A nanobody against the dihydroxyacetone kinase subunit DhaL

The starting design was a nanobody that lay across a largely helical face of DhaL, the dihydroxyacetone kinase subunit from Salibacterium aidingense, touching it with all three CDR loops and part of its framework. Every complex described here was modelled, and every binding outcome is a prediction drawn from those models, not a measurement.

Target: MNSLNIDDFKNIFSEISTLMNDNKNYLCELDGVLGDGDIGVTMASGFSFVKKELQEKQSLGDFGQFFRTCGSVMSEKAPSTMGTLLGSGFIKASKSLKGKESLDQSDLVELFNQINDGIQSRGKAEIGDKTILDALTPAVKALEKEKNASIETMILEAYKAAEVGMKQTIEMQSNKGRGARYQENSKGKQDPGATVAKLIFEGFRIYINQHKAI

Starting nanobody: QVQLQESGGGLVQAGDSLRLSCAASGRTDGILNMGWFRQAPGKEREFVAASYYFTLYRDSVKGRFTISRNNAKNTVYLQMNSLKPEDTAVYYCVAYVNISGTLYSGDDIEDYWGQGTQVTVSS

The predicted pose of the binder on its target:
């Protein structure tokens, strides 16, 4: 598989929505230690509305419009720090993907680089701060390193890197957001934002595994 | 089961260099990445650097520290240049290992830690 079209991405976002809903209580539990306990609710709601809008909209002519829709809906329907960060990432990606109706390996690298940059610019976090970037940035670096492989291989390696990055947050001290004031309570707990990033790549992995066997 | 053995710590002056080593033994075929955390007195453990097939660094050490890996020896190194008193800490080697032997499924990663090596940088 060397490219993904709009219909592929609609199905991928359906898988992501399912994963966020299945992990809603877990994400809230993680967030309750570090924050206000609602990230699972807002991610499940945000991605459910994104899925709905992508499926109902008749004119998603290109990936610019696709990701503008993702960003706008996420920002409106997930009223939280994480929803704002993801919304910013999707909007930044939308600008670089204008006119594209399919994404090849280079385009997937560009997509996630722009999401990463949008989140980093908005949130100002660094690797080691115990945030979504601790899973997302390793995943993006894995995509870059594997950009000459199949999309299946790229996504598998990005997913593995996201999982490792997420697990690494267990031993990190939170230096951003509400977790910073609960530093002792954050140690030994997986970062909920990093878990969201891992679930996003898991949705890609699930979809691609189902379609490689055919 | 993976065992990690660190070496190379010591007492040095500000501006000096040290090279830490960490050798992994046991069932090493599932190792995904190896890296370093550090813990200064009275502080929580913090991420320093990781070596997958790419490298990651905390910003405070970028340009001064270099992580490298010898896969044939299952050994990771941390070259620490231009050391500062704030780099004083116990440095822990860590490995993240896929224990299932199959395609990754989320809960199949375990972490293994060394006992730590003291780095002391005097001014």
């Amino acid at each position: 598989m060397n490219s993904l079209n709009i219909d592929d991405f609609k199905n991928i976002f359906s898988e992501i929505s399912t994963l966020m809903n299945d992990n809603k209580n877990y994400l809230c539990e993680l967030d309750g230690v570090l924050g206000d306990g609602d990230i699972g609710v807002t991610m499940a709601s945000g991605f459910s509305f994104v899925k709905k809008e992508l499926q109902e909209k008749q004119s998603l002519g290109d990936f610019g419009q696709f990701f503008r829709t993702c960003g706008s809906v996420m920002s409106e329907k997930a009223p939280s720090t994480m929803g704002t960060l993801l919304g910013s990432g999707f909007i930044k990606a939308s600008k670089s993907l204008k006119g594209k109706e399919s994404l090849d390996q280079s385009d997937l690298v560009e997509l996630f680089n722009q999401i990463n940059d949008g989140i980093q610019s908005r949130g100002k976090a660094e690797i080691g701060d115990k945030t979504i970037l601790d899973a997302l940035t390793p995943a993006v670096k894995a995509l870059e390193k594997e950009k000459n492989a199949s999309i299946e291989t790229m996504i598998l390696e990005a997913y593995k890197a996201a999982e490792v990055g997420m697990k690494q947050t267990i031993e990190m001290q939170s230096n951003k957001g509400r977790g910073a004031r609960y530093q002792e309570n954050s140690k030994g707990k997986q970062d909920p934002g990093a878990t969201v990033a891992k679930l996003i790549f898991e949705g890609f992995r699930i979809y691609i595994n189902q379609h490689k066997a055919i | 089961q993976v065992q990690l053995q660190e070496s190379g710590g010591g007492l040095v002056q500000a501006g000096d260099s040290l090279r830490l080593s960490c050798a992994a033994s046991g069932r090493t075929d599932g190792i995904l990445n190896m890296g370093w955390f550090r813990q200064a007195p009275g502080k929580e453990r913090e991420f320093v650097a990781a070596s997958y097939y790419f490298t990651l660094y905390r910003d405070s050490v970028k340009g001064r520290f270099t992580i490298s890996r010898n896969n044939a020896k299952n050994t990771v190194y941390l070259q620490m240049n231009s050391l500062k008193p704030e780099d004083t800490a116990v440095y822990y080697c860590v490995a993240y290992v896929n224990i299932s032997g199959t395609l990754y499924s989320g809960d199949d990663i375990e972490d293994y830690w060394g006992q730590g090596t003291q780095v002391t940088v005097s001014s």

Residues are numbered sequentially along each chain, not by an antibody scheme. The binder's L32, Y52, Y96 and I109 gathered around target V164, while CDR2 reached target P138 through K145. Framework F37, R45 and W113 met target E171. Each variant changed the binder and was compared with the parent sequence, the best design up to that point.

The first variant combined Y96→D, N98→V and Y104→V in CDR3, and was predicted to bind much more weakly. No reliable placement emerged. Y96 had rested against target V164, K167 and Q168, and Y104 against target Y159 and E163, whereas N98 had no lasting contact. Two contacting rings went at once, so their effects could not be separated.

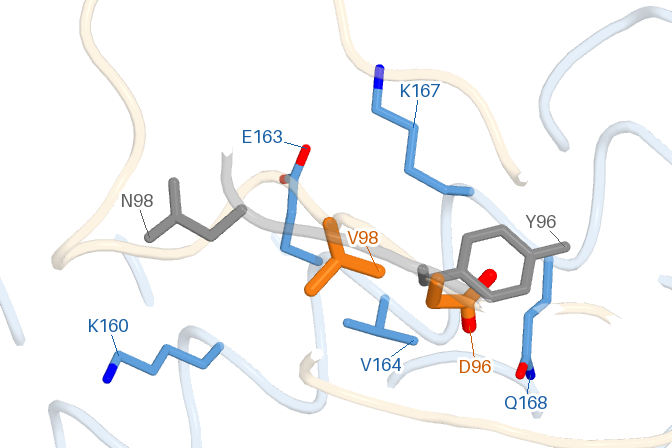
Y96→D and N98→V laid onto the parent's pose near target V164, K167 and Q168, with old side chains gray, new ones orange and target residues blue. These views use one predicted model apiece and draw its polar contacts as dashes; a bond that most other predictions lack is treated as absent in the text.

Y96→L, made alone, gave a much lower predicted affinity. Leucine only grazed target V164, K167, Q168 and E171. Hydrophobicity was evidently not enough: a broad ring probably covers valine and the carbon stems of lysine and glutamine better than a branched side chain can.

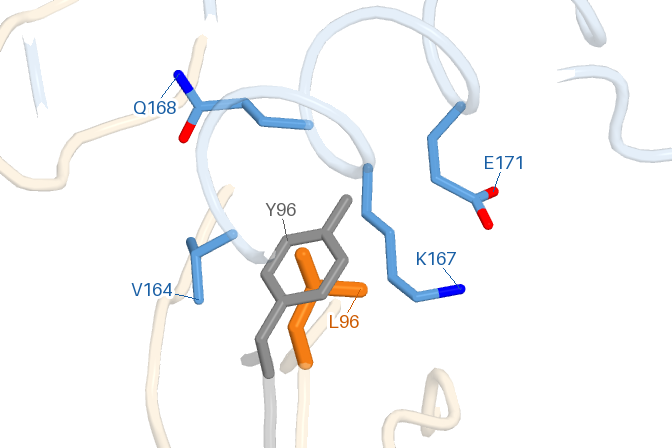
Y96→L beside target V164, K167, Q168 and E171.

With Y96→D alone, the nanobody was expected to be a far weaker binder. The model found no convincing pose. Aspartate lacks tyrosine's reach and would bring a negative charge near target V164 and E171, which could also account for the first variant.

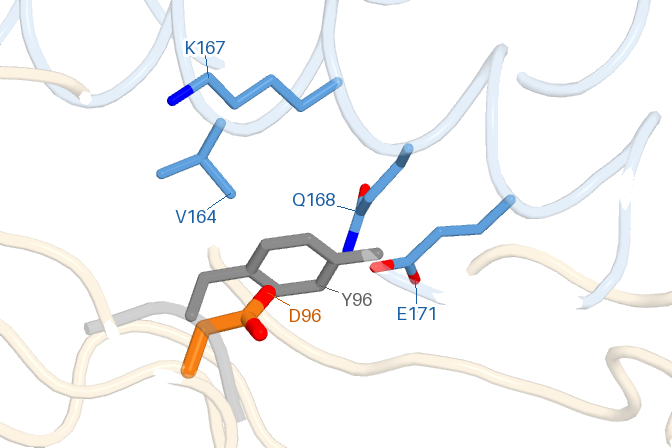
Y96→D with target V164, K167, Q168 and E171.

The set Y52→F, R58→E and Y104→G was far inferior by the score. In CDR2, F52 kept target A161 and V164 and added P138, but E58 lost arginine's salt bridge to target D129 and its hydrogen bond to the G128 backbone. G104 offered only a backbone hydrogen bond to target Y159. Either the charge reversal or the missing ring at 104 could have been costly.

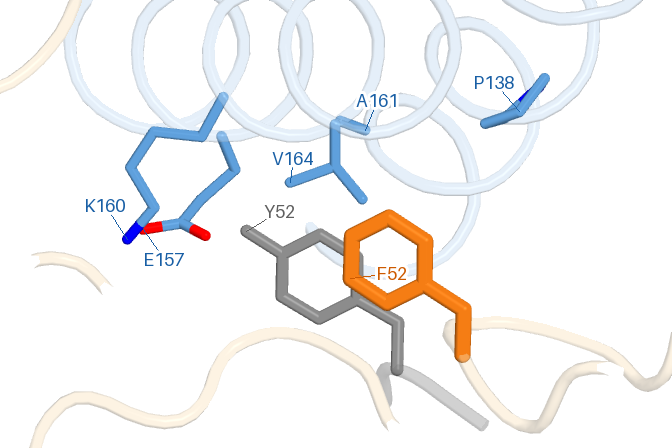
Y52→F near target P138, A161 and V164.

Y52→M, L56→F and R58→N, all in CDR2, together lowered predicted affinity sharply. M52 retained tyrosine's partners and F56 added target I127, but N58 gave up arginine's polar bonds. The binder's F54 also lost target P138 and A142, perhaps displaced by the larger residue at 56.

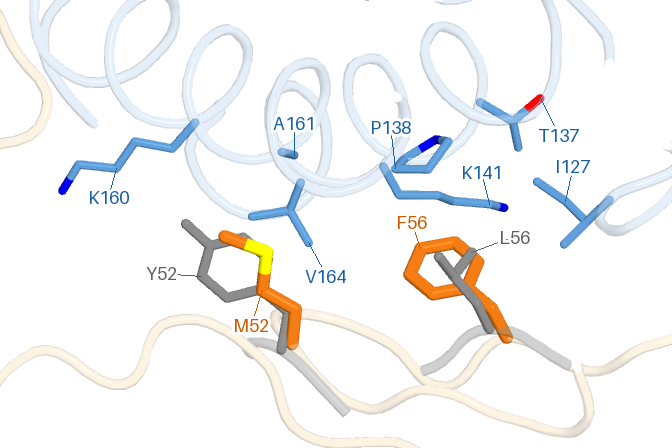
L56→F and Y52→M near target I127, P138, K141, A161 and V164.

The single change Y52→R was predicted to bind far more weakly. The nanobody took a different pose, in which arginine had no stable partner. Tyrosine had covered target A161 and V164, a nonpolar patch that presumably offers a charged group little compensation for leaving water.

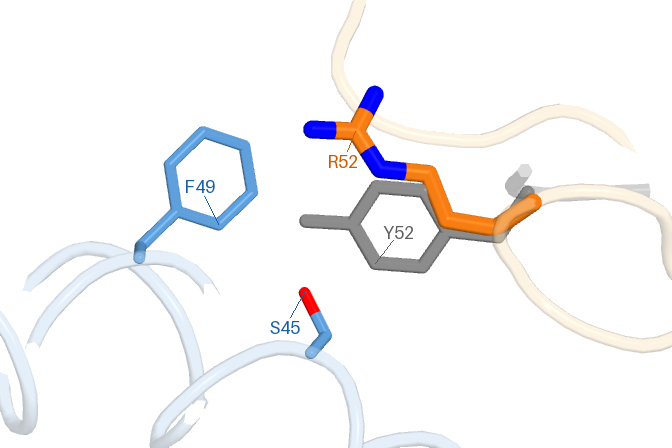
Y52→R, with the parent laid onto the variant's pose and target S45 and F49 drawn.

A variant carrying T55→E, L103→F and Y104→Q was predicted to bind more tightly, and became the parent sequence. In CDR3, L103 had merely brushed target R205; F103 lay against target Y159, K160 and E163 and hydrogen-bonded to R205 through backbone. Q104 kept that position's backbone bond to R205, so the aromatic contact had in effect moved by one residue. E55 in CDR2, like threonine, scarcely reached target K141. The gain belonged to the set, and came despite the loss of R58's salt bridge.

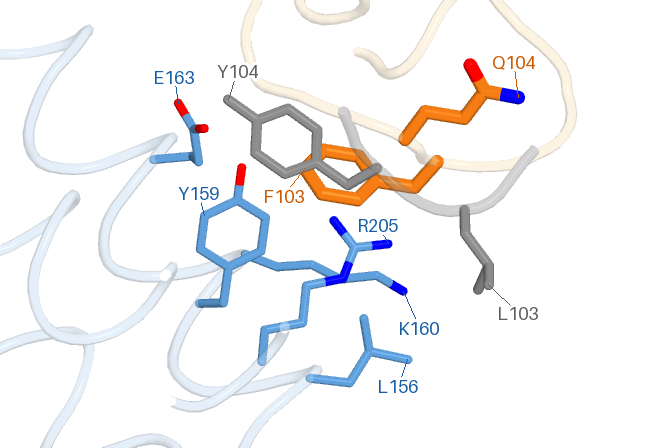
L103→F and Y104→Q beside target Y159, K160, E163 and R205.

Against this new parent, L32→A, Y52→R and D59→V yielded a much lower predicted affinity. The complex could not be modelled with confidence. D59→V removed a like charge beside target E126, but L32→A shortened a CDR1 contact with target V164, and arginine at 52 had already proved damaging alone.

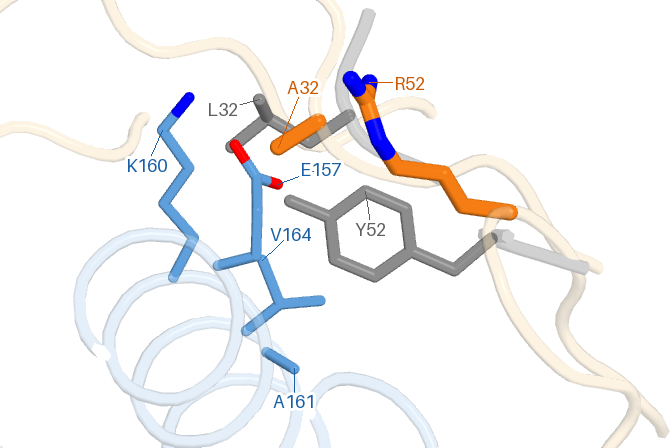
Y52→R and L32→A near target K160, A161 and V164.

The reversion F103→L was inferior by the score. Leucine held only target K160, losing Y159, E163 and the backbone bond to R205, although the binder's R58 regained its salt bridge. Phenylalanine suited this position better than leucine, but the comparison did not establish that a ring was required.

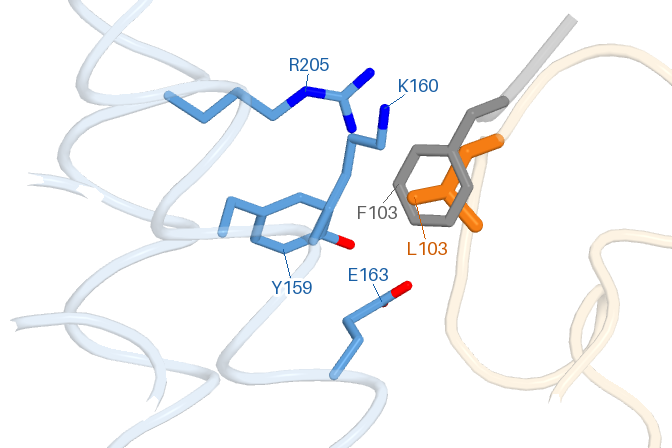
F103→L beside target Y159, K160, E163 and R205.

L32→K, F54→Y and Y57→F were expected to make a much weaker binder. No dependable pose was obtained. Lysine would set a charge beside target V164, and tyrosine would add a hydroxyl where F54 nestled among target P138, K141, A142 and K145. Either seems a likelier cause than the change at 57, which had only skimmed target I127.

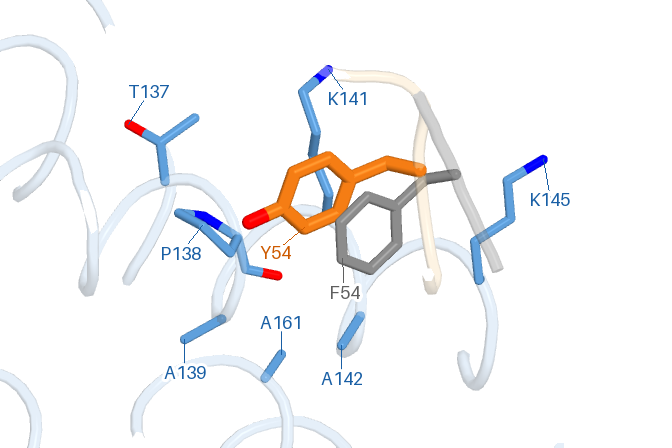
F54→Y laid onto the parent's pose among target P138, K141, A142 and K145.

On its own, F54→L lowered predicted affinity. Leucine kept target K141 but lost P138, A142 and K145. This CDR2 site spans successive turns of a target helix, and phenylalanine's flat ring appears to fit them better.

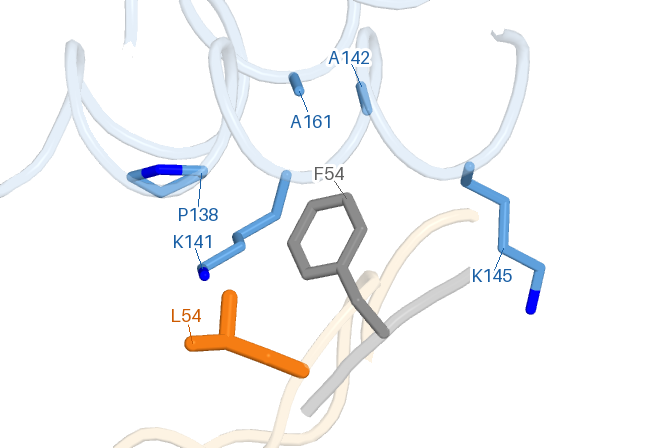
F54→L near target P138, K141, A142 and K145.

The Y96→H variant was predicted to bind more weakly. Histidine stayed on target V164 and Q168 but lost K167, and the binder's F54 and L56 also shed contacts. The penalty was milder than with leucine or aspartate, albeit on a different parent, suggesting that a small ring partly replaces a large one.

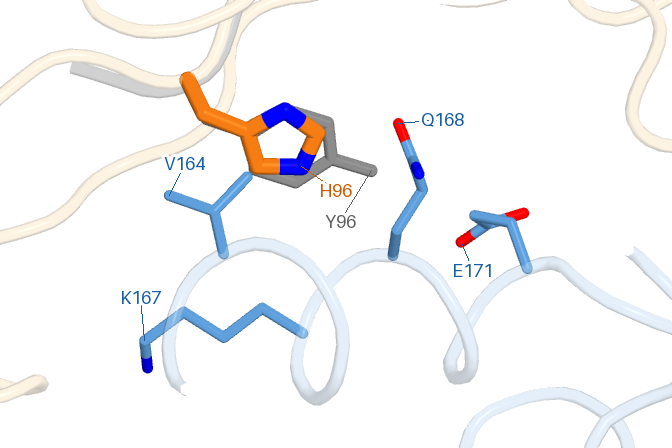
Y96→H beside target V164, K167 and Q168.

I109→E, in CDR3, was expected to give a weaker binder. Isoleucine had leaned on target E163 and K167; glutamate lost these contacts and put a like charge near E163. The pose shifted, plausibly through repulsion, breaking the hydrogen bond from binder N33 to target Q168 and the salt bridge from binder R45 to target E171.

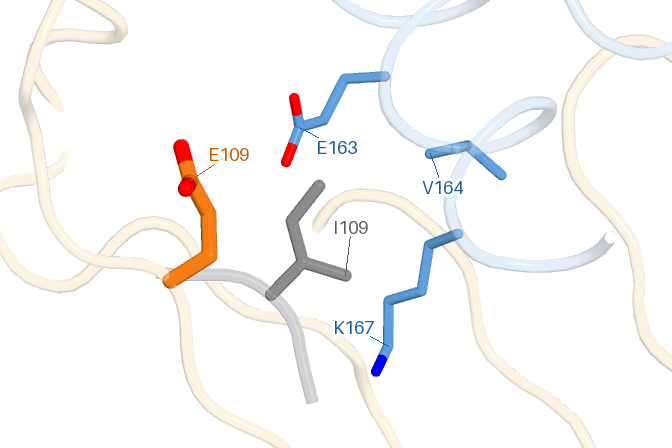
I109→E beside target E163, V164 and K167.

The combination F54→M, R58→N and F103→Y was much inferior by the score. M54, like leucine, retained only target K141, and the binder's L56 lost target P138 and K141. Position 58 was by now only lightly engaged, and Y103 kept most of phenylalanine's contacts, trading target E163 for L156. The loosened CDR2 was therefore the most plausible cause.

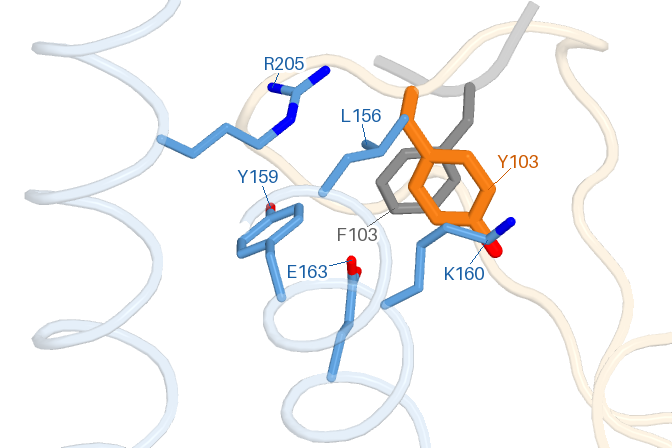
F103→Y near target L156, Y159, K160, E163 and R205.

Predicted affinity was lower with F54→W, Y57→M and F103→T. Tryptophan covered target P138, K141 and A142 and exchanged K145 for A161, which the binder's Y52 lost, hinting at crowding. M57 remained marginal, and T103 only brushed target L156 and K160. No one change could be held responsible.

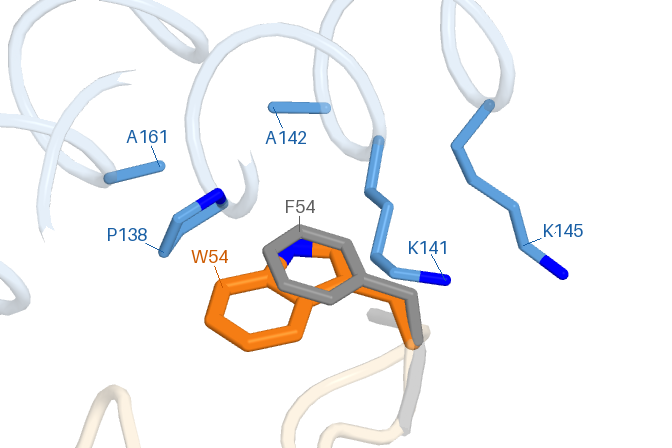
F54→W among target P138, K141, A142, K145 and A161.

N33→L, F103→L and Q104→Y gave a variant predicted to bind much more weakly. The last two restored the original CDR3, with Y104 covering target Y159, K160 and E163 and L103 disengaged. In CDR1, L33 touched target V164 and Q168 but could not make asparagine's hydrogen bond to Q168. That loss may have added to the cost of undoing the CDR3 changes.

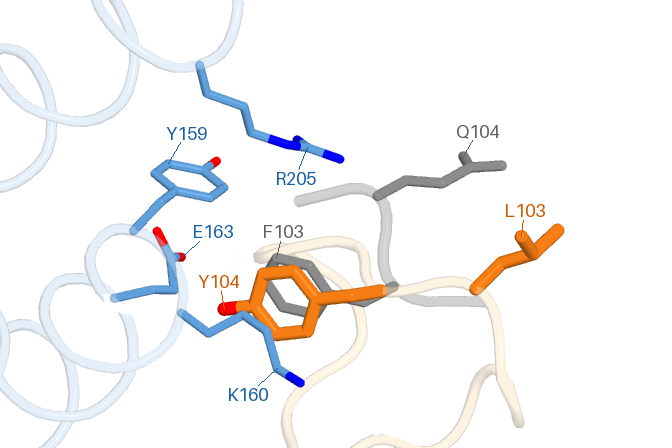
F103→L and Q104→Y beside target Y159, K160, E163 and R205.

F103→Q left predicted affinity about the same, and the parent sequence was kept. Glutamine made no persistent contact in place of the ring's hold on target Y159, K160 and E163, while the binder's I109 regained target V164. The contacts do not explain why glutamine was tolerated when leucine was not, but the ring was evidently dispensable.

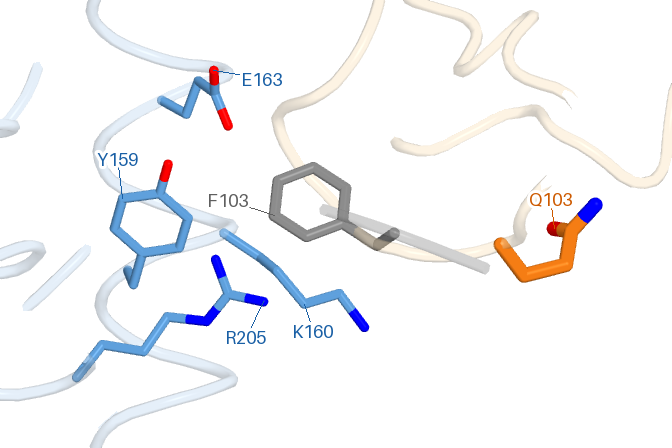
F103→Q near target Y159, K160, E163 and R205.

With Y53→N in CDR2, the nanobody was expected to be a stronger binder, and the change was kept. Tyrosine had touched target K145 and hydrogen-bonded to E157. Asparagine gave up E157 but stayed against K145 and gained a backbone hydrogen bond with it. The binder's F54 lost K145, while Y52 regained target V164 and D111 formed a salt bridge with target K187. The smaller residue may have let the nanobody settle more comfortably.

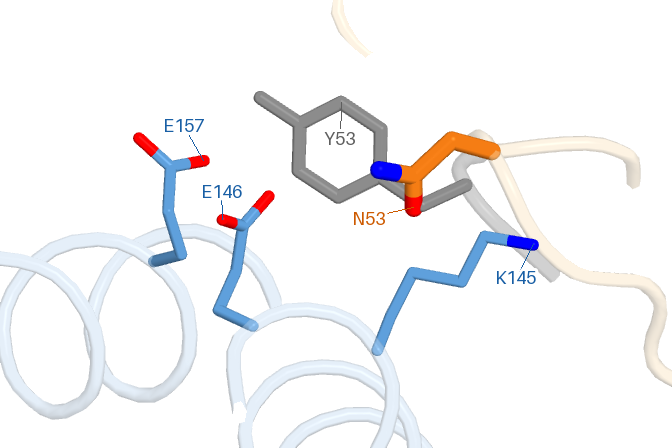
Y53→N beside target K145, E146 and E157.

The best design overall thus carried Y53→N, T55→E, L103→F and Y104→Q. It was predicted to bind much more tightly than the starting nanobody, with a confidently modelled interface.

Final nanobody: QVQLQESGGGLVQAGDSLRLSCAASGRTDGILNMGWFRQAPGKEREFVAASYNFELYRDSVKGRFTISRNNAKNTVYLQMNSLKPEDTAVYYCVAYVNISGTFQSGDDIEDYWGQGTQVTVSS

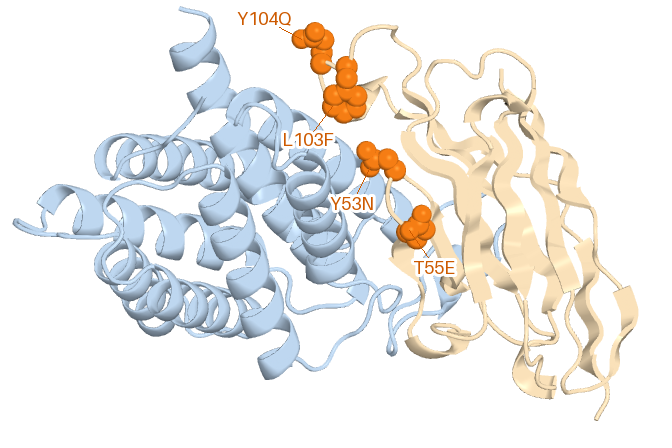
The final complex, with the target pale blue, the binder pale orange and side chains that differ from the start shown as orange spheres.

For this target, the predictions favored a binder with tyrosine at 96 over target V164, K167 and Q168, phenylalanine at 54 against target P138, K141 and A142, an uncharged residue such as tyrosine at 52 over target A161 and V164, and isoleucine at 109 beside target E163. Asparagine was preferred to tyrosine at 53. Phenylalanine or glutamine served at 103 alongside Q104, with leucine doing less well. The N33 hydrogen bond to target Q168 and the framework contacts around target E171 persisted in the final model, though their contributions were never isolated. The changes to avoid were smaller side chains at 54 or 96, arginine at 52, and an acidic residue at 96 or 109.